# Shaping a minibinder for a DUF4376 domain-containing protein

Our target was a DUF4376 domain-containing protein from Hyphomicrobiales.

Target sequence: MDYQRILLSGPTIDGEPGLPAALVGLSDDSLADLAASVDPCPADYDGVGYWLIQEADQTPAGKVVVGSRVELVGGQPKWIEDLEDAPPPSEADVDAERDRRISAGFSFAGVIYQSRPGDRENIMGAGTAALGAMMQGALPGNLRWHGGDTDFAWIAADNSLNPMDAQTVYAFGLAAMAHKTAHIFAARAIKDANPVPADFADNIYWP

Starting binder: MAGLDFTDEQEERIEKFLKKYIRENPDYFTTGIQKDPEELLQELQKQFPDYGITKNISKIILFEVIMSNDDI

Backbone model:
């Protein structure tokens, strides 16, 4: 809690916010009672008073705080924010939102799959291996196309196990690619709008 | 390009070309590639006639370029 020293003859603001020595040692309840008073806190006999500084108003939408000061508002000290217009979003902000949405996952055959950077590496590797298996004669329905002792399966975002033959893994890879490229182009369109819209993170801009 | 028999120079040229081609053809790569996969093969063979690009090689190239790059 910060107090403002005020010259009572004005009244005028005098000095920096703080806890003056005259108020040191008061209980929290006593300080709260003083804060509820509209009259100066009687902490000094030399024509000086101390008031609890009222909190600033909520920062308006579209503004950023670049400083603050104390002013008398209705005879009481209050924090007043120095405001400027928020800068427009950057292209880097758009790229971060693109990457967040790509990583959030995609739908394939009615199931949601993860698409974090590591997942995309695994999808690329699996898609390549599936193409190789099809070249070597893997047929639809062959769940052992990878040469393993168990059926090949992909773990979905809900942890369900989804068996996939080589043909399905390839189609799955195409869905992952379409998801990524759709977001890349959505981000490009947002950046080309010039300036970047303040609401660029709204779902209306994205696939 | 994993498992493919291209030099580093050839891979760089393929990647540069394919990034440009994807950028210029967004509808094909978001909606059309499953409908006409032969279009990409023909374009790669046109641009790199001596590289021995087959249908399966073109699919591997596409996977690697799109999935390995954060921006195109």
């Amino acid at each position: 809690m910060d107090y403002q020293r005020i010259l009572l003859s004005g009244p005028t603001i005098d000095g920096e916010p703080g806890l003056p020595a005259a108020l040191v040692g008061l209980s929290d309840d006593s300080l709260a009672d003083l804060a509820a008073s509209v009259d100066p806190c009687p902490a000094d006999y030399d024509g000086v008073g101390y008031w609890l500084i009222q909190e600033a108003d909520q920062t308006p939408a579209g503004k950023v705080v670049v400083g603050s000061r104390v002013e008398l508002v209705g005879g009481q000290p209050k924090w007043i924010e120095d405001l400027e217009d928020a800068p427009p979003p950057s292209e880097a902000d758009v790229d971060a939102e693109r990457d967040r949405r790509i990583s959030a996952g995609f739908s394939f055959a009615g199931v949601i799959y993860q698409s974090r950077p590591g997942d995309r590496e695994n999808i690329m590797g699996a898609g390549t291996a599936a193409l190789g298996a099809m070249m070597q004669g893997a047929l639809p329905g062959n769940l052992r196309w990878h040469g393993g002792d168990t059926d090949f399966a992909w773990i979905a975002a809900d942890n369900s196990l989804n068996p996939m033959d080589a043909q399905t893994v390839y189609a799955f890879g195409l869905a992952a690619m379409a998801h990524k490229t759709a977001h890349i182009f959505a981000a490009r369109a947002i950046k080309d709008a010039n300036p970047v819209p303040a609401d660029f993170a709204d779902n209306i801009y994205w696939p | 390009m994993a498992g493919l028999d291209f030099t580093d120079e050839q891979e760089e040229r393929i990647e540069k070309f394919l990034k440009k081609y994807i950028r210029e053809n967004p509808d094909y790569f978001t909606t059309g590639i499953q409908k006409d996969p032969e279009e990409l093969l023909q374009e790669l063979q046109k641009q790199f006639p001596d590289y021995g690009i087959t249908k399966n090689i073109s699919k591997i190239i596409l996977f690697e370029v799109i999935m390995s790059n954060d921006d195109i």

Every structure here was modeled, and every binding outcome was predicted from those models rather than measured.

## The binder's tail and third helix

Let's begin in the binder's tail with D71W, which was predicted to diminish binding sharply. Asp71 had formed a salt bridge with the target's Arg98, although it also sat near the target's like-charged Asp95. With tryptophan there, the binder could not be placed reliably. Perhaps losing the charge pair outweighed any relief from repulsion.

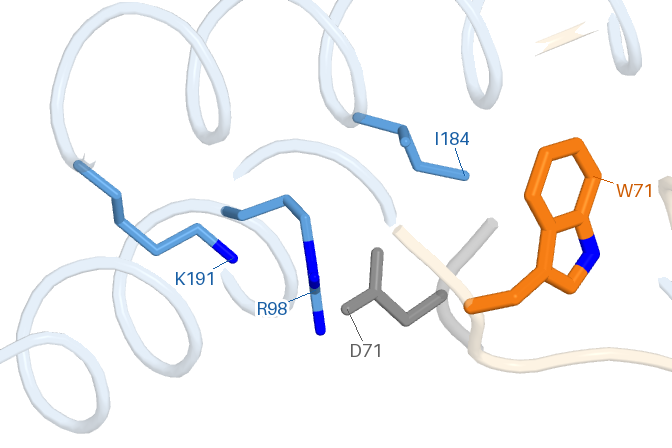
D71W beside target Arg98, Ile184 and Lys191, with the old side chain gray, the new one orange and target residues blue. Only one of the repeated predictions is pictured each time, with dashes for its possible hydrogen bonds; the description keeps to bonds found in a majority of the models.

Next door, D70Y was strongly disfavored by the calculation. Asp70 had made a backbone hydrogen bond to the target's Arg98. You might expect such a bond to survive a new side chain, yet the whole pose became uncertain, suggesting that charge or size mattered here too.

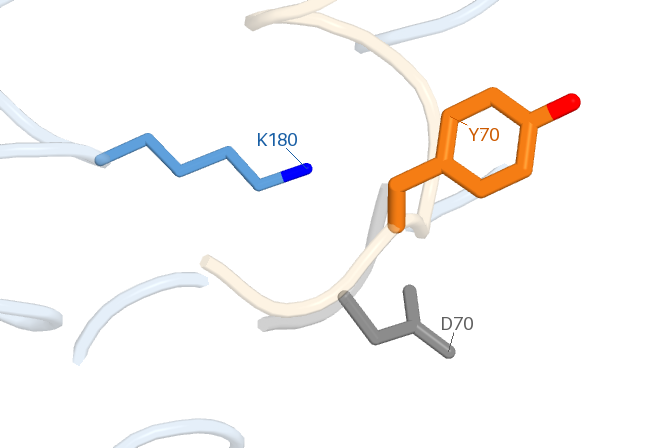
D70Y, laid onto the earlier design's pose, near target Lys180.

The pair R23E+I66T was expected to hurt badly. In the binder's first helix, Arg23 had rested against the target's Arg188 despite their shared charge. In its third, Ile66 had touched target Met177 and Thr181 and made a backbone hydrogen bond to Lys180. No dependable complex emerged, so we cannot say which substitution was responsible.

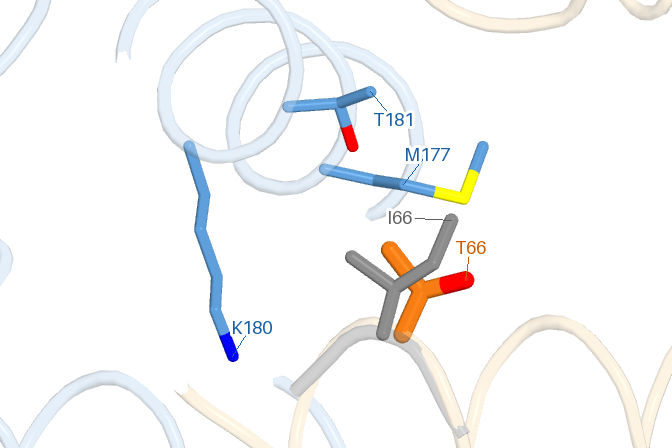
I66T with target Met177, Lys180 and Thr181.

With F63I+D70L, the calculation predicted greatly diminished binding. The ring of binder Phe63 had nestled among target Gly127, Leu131, Tyr170, Gly173 and Met177. Glycines leave room on a helix surface, and isoleucine may have been too small to fill it. But the tail lost Asp70 too, and the pose was unresolved.

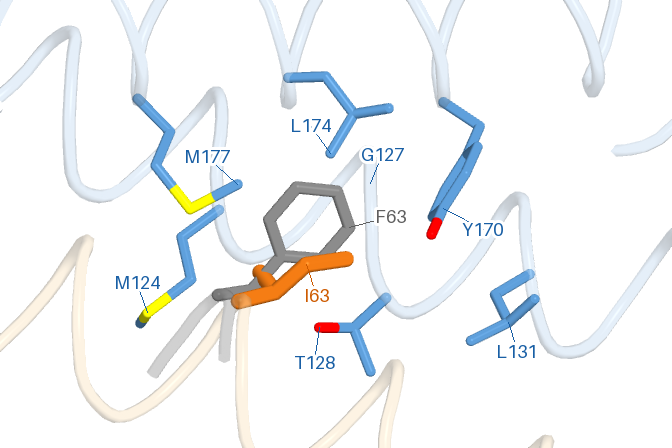
F63I among target Met124, Gly127, Thr128, Leu131, Tyr170, Leu174 and Met177.

What about I60L? It was disfavored. At this third-helix position, leucine kept isoleucine's contact with target Thr128 and added Leu131. Meanwhile the binder's Phe63 left target Tyr170 and picked up Ile123 and Met124. Moving a side-chain branch may have changed how the neighboring ring was seated.

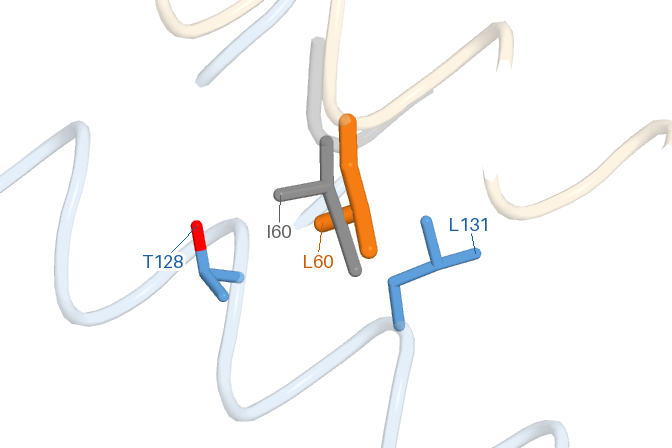
I60L next to target Thr128 and Leu131.

S68N+D70V, where the third helix meets the tail, was expected to hurt. Binder Ser68 had only grazed target Met124 and Lys180, while valine replaced an acid in a positively charged neighborhood. That lost charge is a plausible cause, though there was no trustworthy pose to inspect.

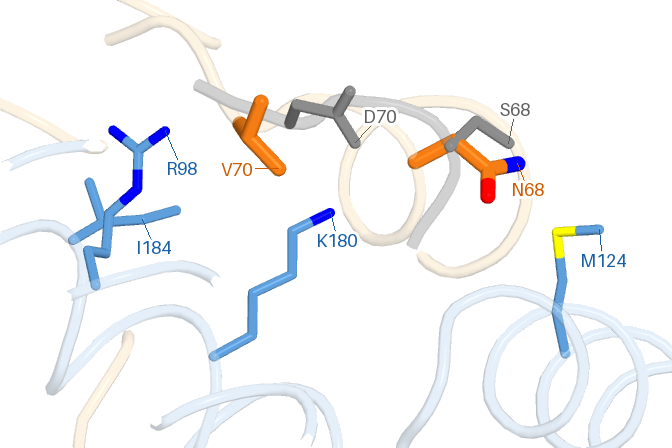
S68N+D70V near target Arg98, Met124, Lys180 and Ile184.

The calculation strongly disfavored I66E+M67D. Both binder residues had leaned on the target's Met177, and Met67 had also reached target Arg120, Ile123, Met124 and Ala176. With two acids there, the binder found no clear placement. Burying a charge costs favorable interactions with water, so a short aspartate may have suited methionine's largely greasy site poorly.

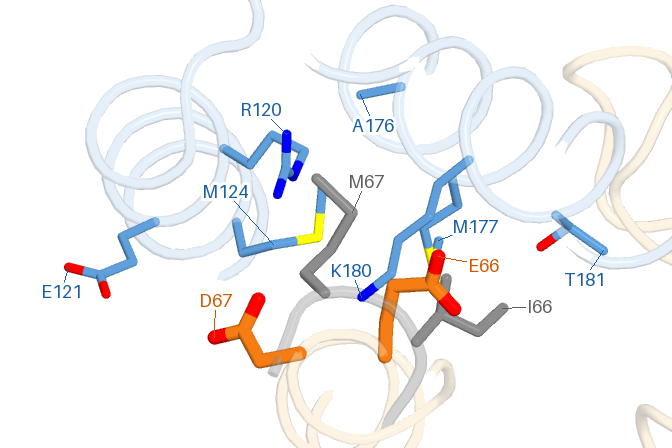
I66E+M67D with target Arg120, Glu121, Met124, Ala176, Met177, Lys180 and Thr181.

S68K+D70L was predicted to diminish binding. Lysine replaced the binder's lightly engaged serine, leucine replaced the aspartate bonded to target Arg98, and the pose was again uncertain. Notice that every variant lacking Asp70 had fallen short so far. The starting sequence remained the working design.

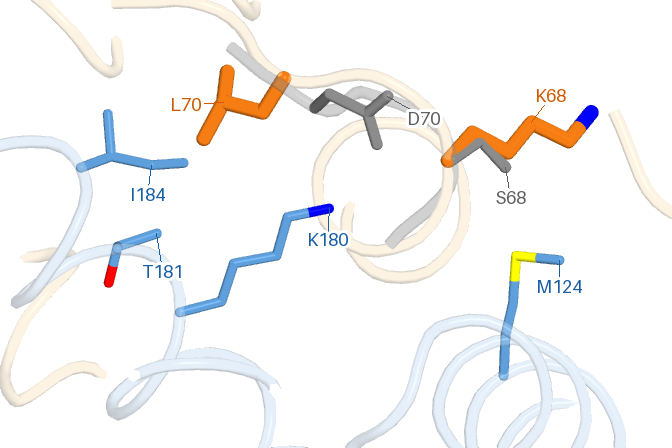
S68K+D70L, superimposed on the earlier design's pose, near target Met124, Lys180, Thr181 and Ile184.

## Around the target's Lys180 and Ile184

At the binder's tip, I72F was predicted to boost binding. Like isoleucine, phenylalanine lay against the target's Ile184, and its broader ring plausibly covered that nonpolar surface better. Binder Asp70 also gained a salt bridge to target Lys180, and binder Asp71 no longer sat close to target Asp95, although the binder's Phe29 and Ile66 lost contacts with target Thr181. This variant became the working design.

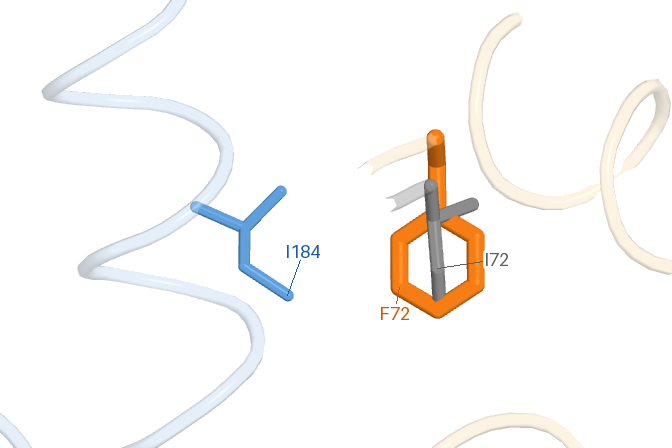
I72F against target Ile184.

M67Q+N69T was disfavored. Both binder positions kept their backbone hydrogen bonds to target Lys180, but glutamine packed only against target Met124, giving up methionine's contacts with Arg120, Ala176 and Met177. This points toward a need for a nonpolar side chain at 67, though threonine may have contributed.

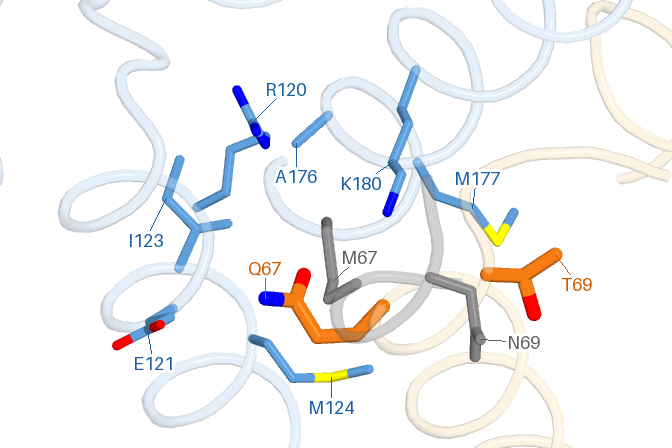
M67Q+N69T among target Arg120, Glu121, Ile123, Met124, Ala176, Met177 and Lys180.

Now take L40F+F72I, which was expected to hurt a great deal. Position 40, in the binder's second helix, made no lasting target contact before or after. The restored Ile72 still touched target Ile184 and added a backbone hydrogen bond to Arg188. Losing the terminal ring probably mattered, given the earlier result, but extra bulk at 40 could also have disturbed the binder's fold.

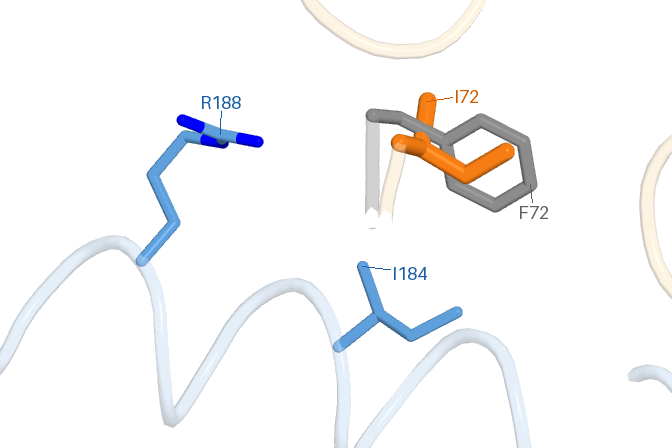
F72I beside target Ile184 and Arg188.

## Around the target's Phe185 and Arg188

R23Y+F29W was predicted to diminish binding substantially. Binder Tyr23 kept arginine's packing and backbone hydrogen bond with target Arg188 while removing the like charge. In the following loop, Trp29 settled against target Thr181 and Phe185, where phenylalanine had merely brushed the surface. Binder Lys59 did lose target Tyr170, but the contacts do not explain so large a setback.

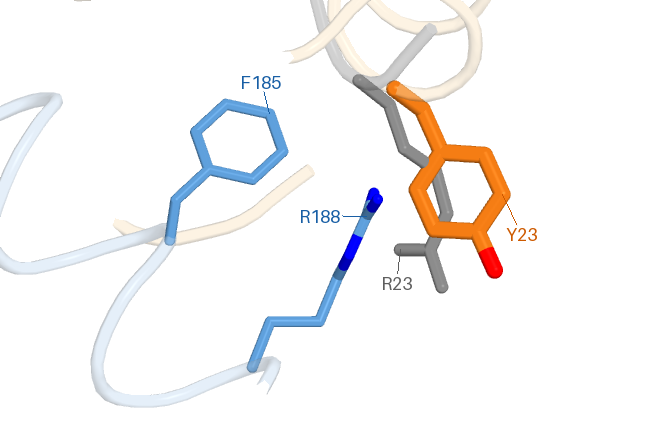
R23Y with target Phe185 and Arg188.

R23M+S68K was favored by the calculation. Methionine removed the like-charge pairing with target Arg188 and spread across Ile184, Phe185 and Arg188, a patch that could suit a flexible, nonpolar chain. Binder Lys68 only skimmed target Met124 and Lys180. The contacts make methionine the tempting explanation, but neither substitution was tested alone. Both entered the working design.

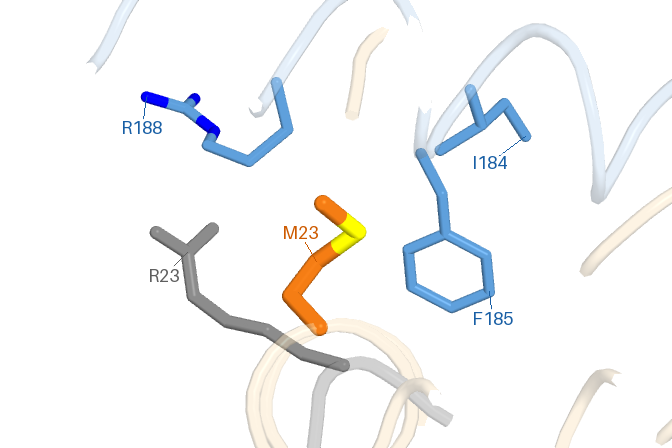
R23M beside target Ile184, Phe185 and Arg188.

## Along the binder's third helix

N56T+D70S was expected to hurt. Threonine preserved the binder's contact with target Met135. Serine preserved the backbone hydrogen bond to target Arg98 but lost aspartate's salt bridges to Arg120 and Lys180. Although contacts changed elsewhere too, this fitted the idea that position 70 needed its negative charge.

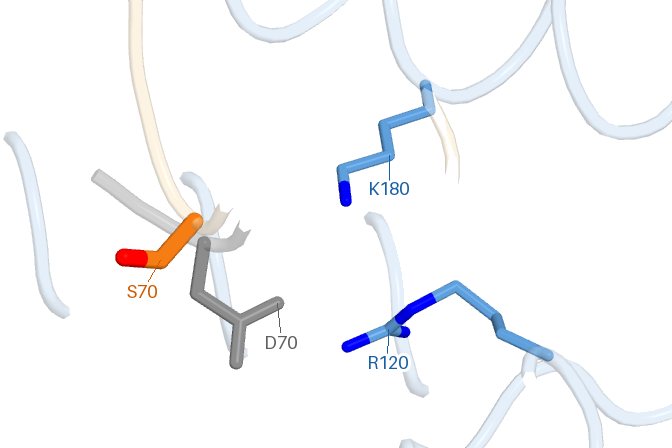
D70S near target Arg120 and Lys180.

Then came M23R+I66E, predicted to boost binding. The restored Arg23 made only glancing contact with target Phe185, while binder Glu66 kept isoleucine's contact with target Met177 and its backbone hydrogen bond to Lys180. The pose shifted: binder Thr30 regained target Thr181 and Ala182, and binder Lys59 regained target Tyr170, at the cost of some packing on target Phe185 and Leu131. An acid near Lys180 might have been welcome, but it formed no salt bridge, so the gain may have come from the overall reseating. Both substitutions were carried forward.

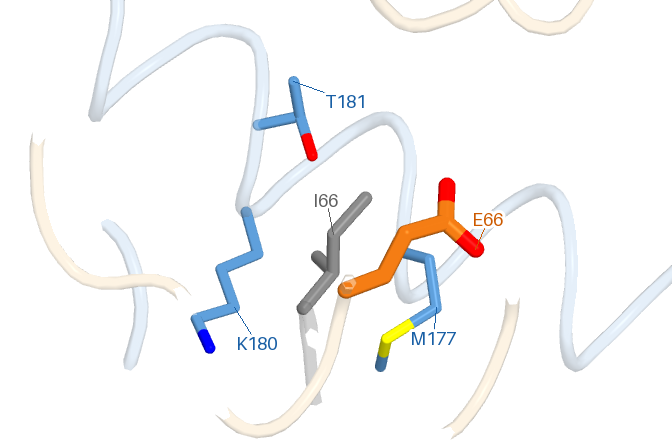
I66E with target Met177, Lys180 and Thr181.

The calculation disfavored P37D+E66I. Position 37, in the binder's second helix, had no steady hold on the target with either residue, and isoleucine made the same contacts as glutamate with target Met177 and Lys180. Those contacts leave the result unexplained. It was consistent with a preference for Glu66, but replacing the proline could also have mattered.

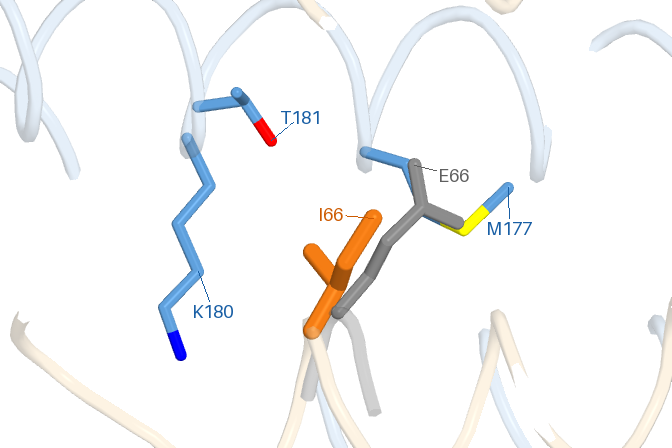
E66I beside target Met177, Lys180 and Thr181.

## The whole interface

The best design overall was the one reached with M23R+I66E. It differed from the start by I66E+S68K+I72F, had a confidently modeled interface, and was predicted to bind far better than the starting binder.

Final binder: MAGLDFTDEQEERIEKFLKKYIRENPDYFTTGIQKDPEELLQELQKQFPDYGITKNISKIILFEVEMKNDDF

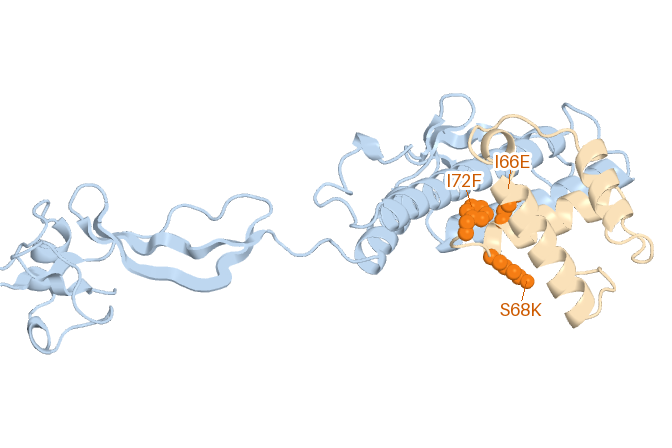
The final complex, with the target pale blue, the binder pale orange and the side chains from I66E+S68K+I72F as orange spheres.

So what did this target want? The predictions favored a nonpolar core on the binder's third helix: an aromatic Phe63 over target Gly127 and Gly173, a flexible Met67 against target Met124 and Met177, and isoleucine rather than leucine at 60. Binder Asn56 and Lys59 extended that face, while binder Pro26 and Thr30 covered target Phe185.

In the tail, they favored acids at 70 and 71, near the target's arginines and lysines, with Asp71 ending up paired with target Arg188 and Lys191. They also favored a ring at 72, which finished against target Thr181, Ile184 and Phe185 and was the only gain traced to a single substitution. Glu66 and Lys68 each arrived with another change, so their individual value remained uncertain.

What to avoid, on these predictions, is neutralizing the tail's acids or putting smaller or polar residues at 63 and 67, though those core positions were changed only in pairs. And be wary of judging by added contacts alone, since the variants carrying Leu60 and Trp29 both made new ones and were still disfavored.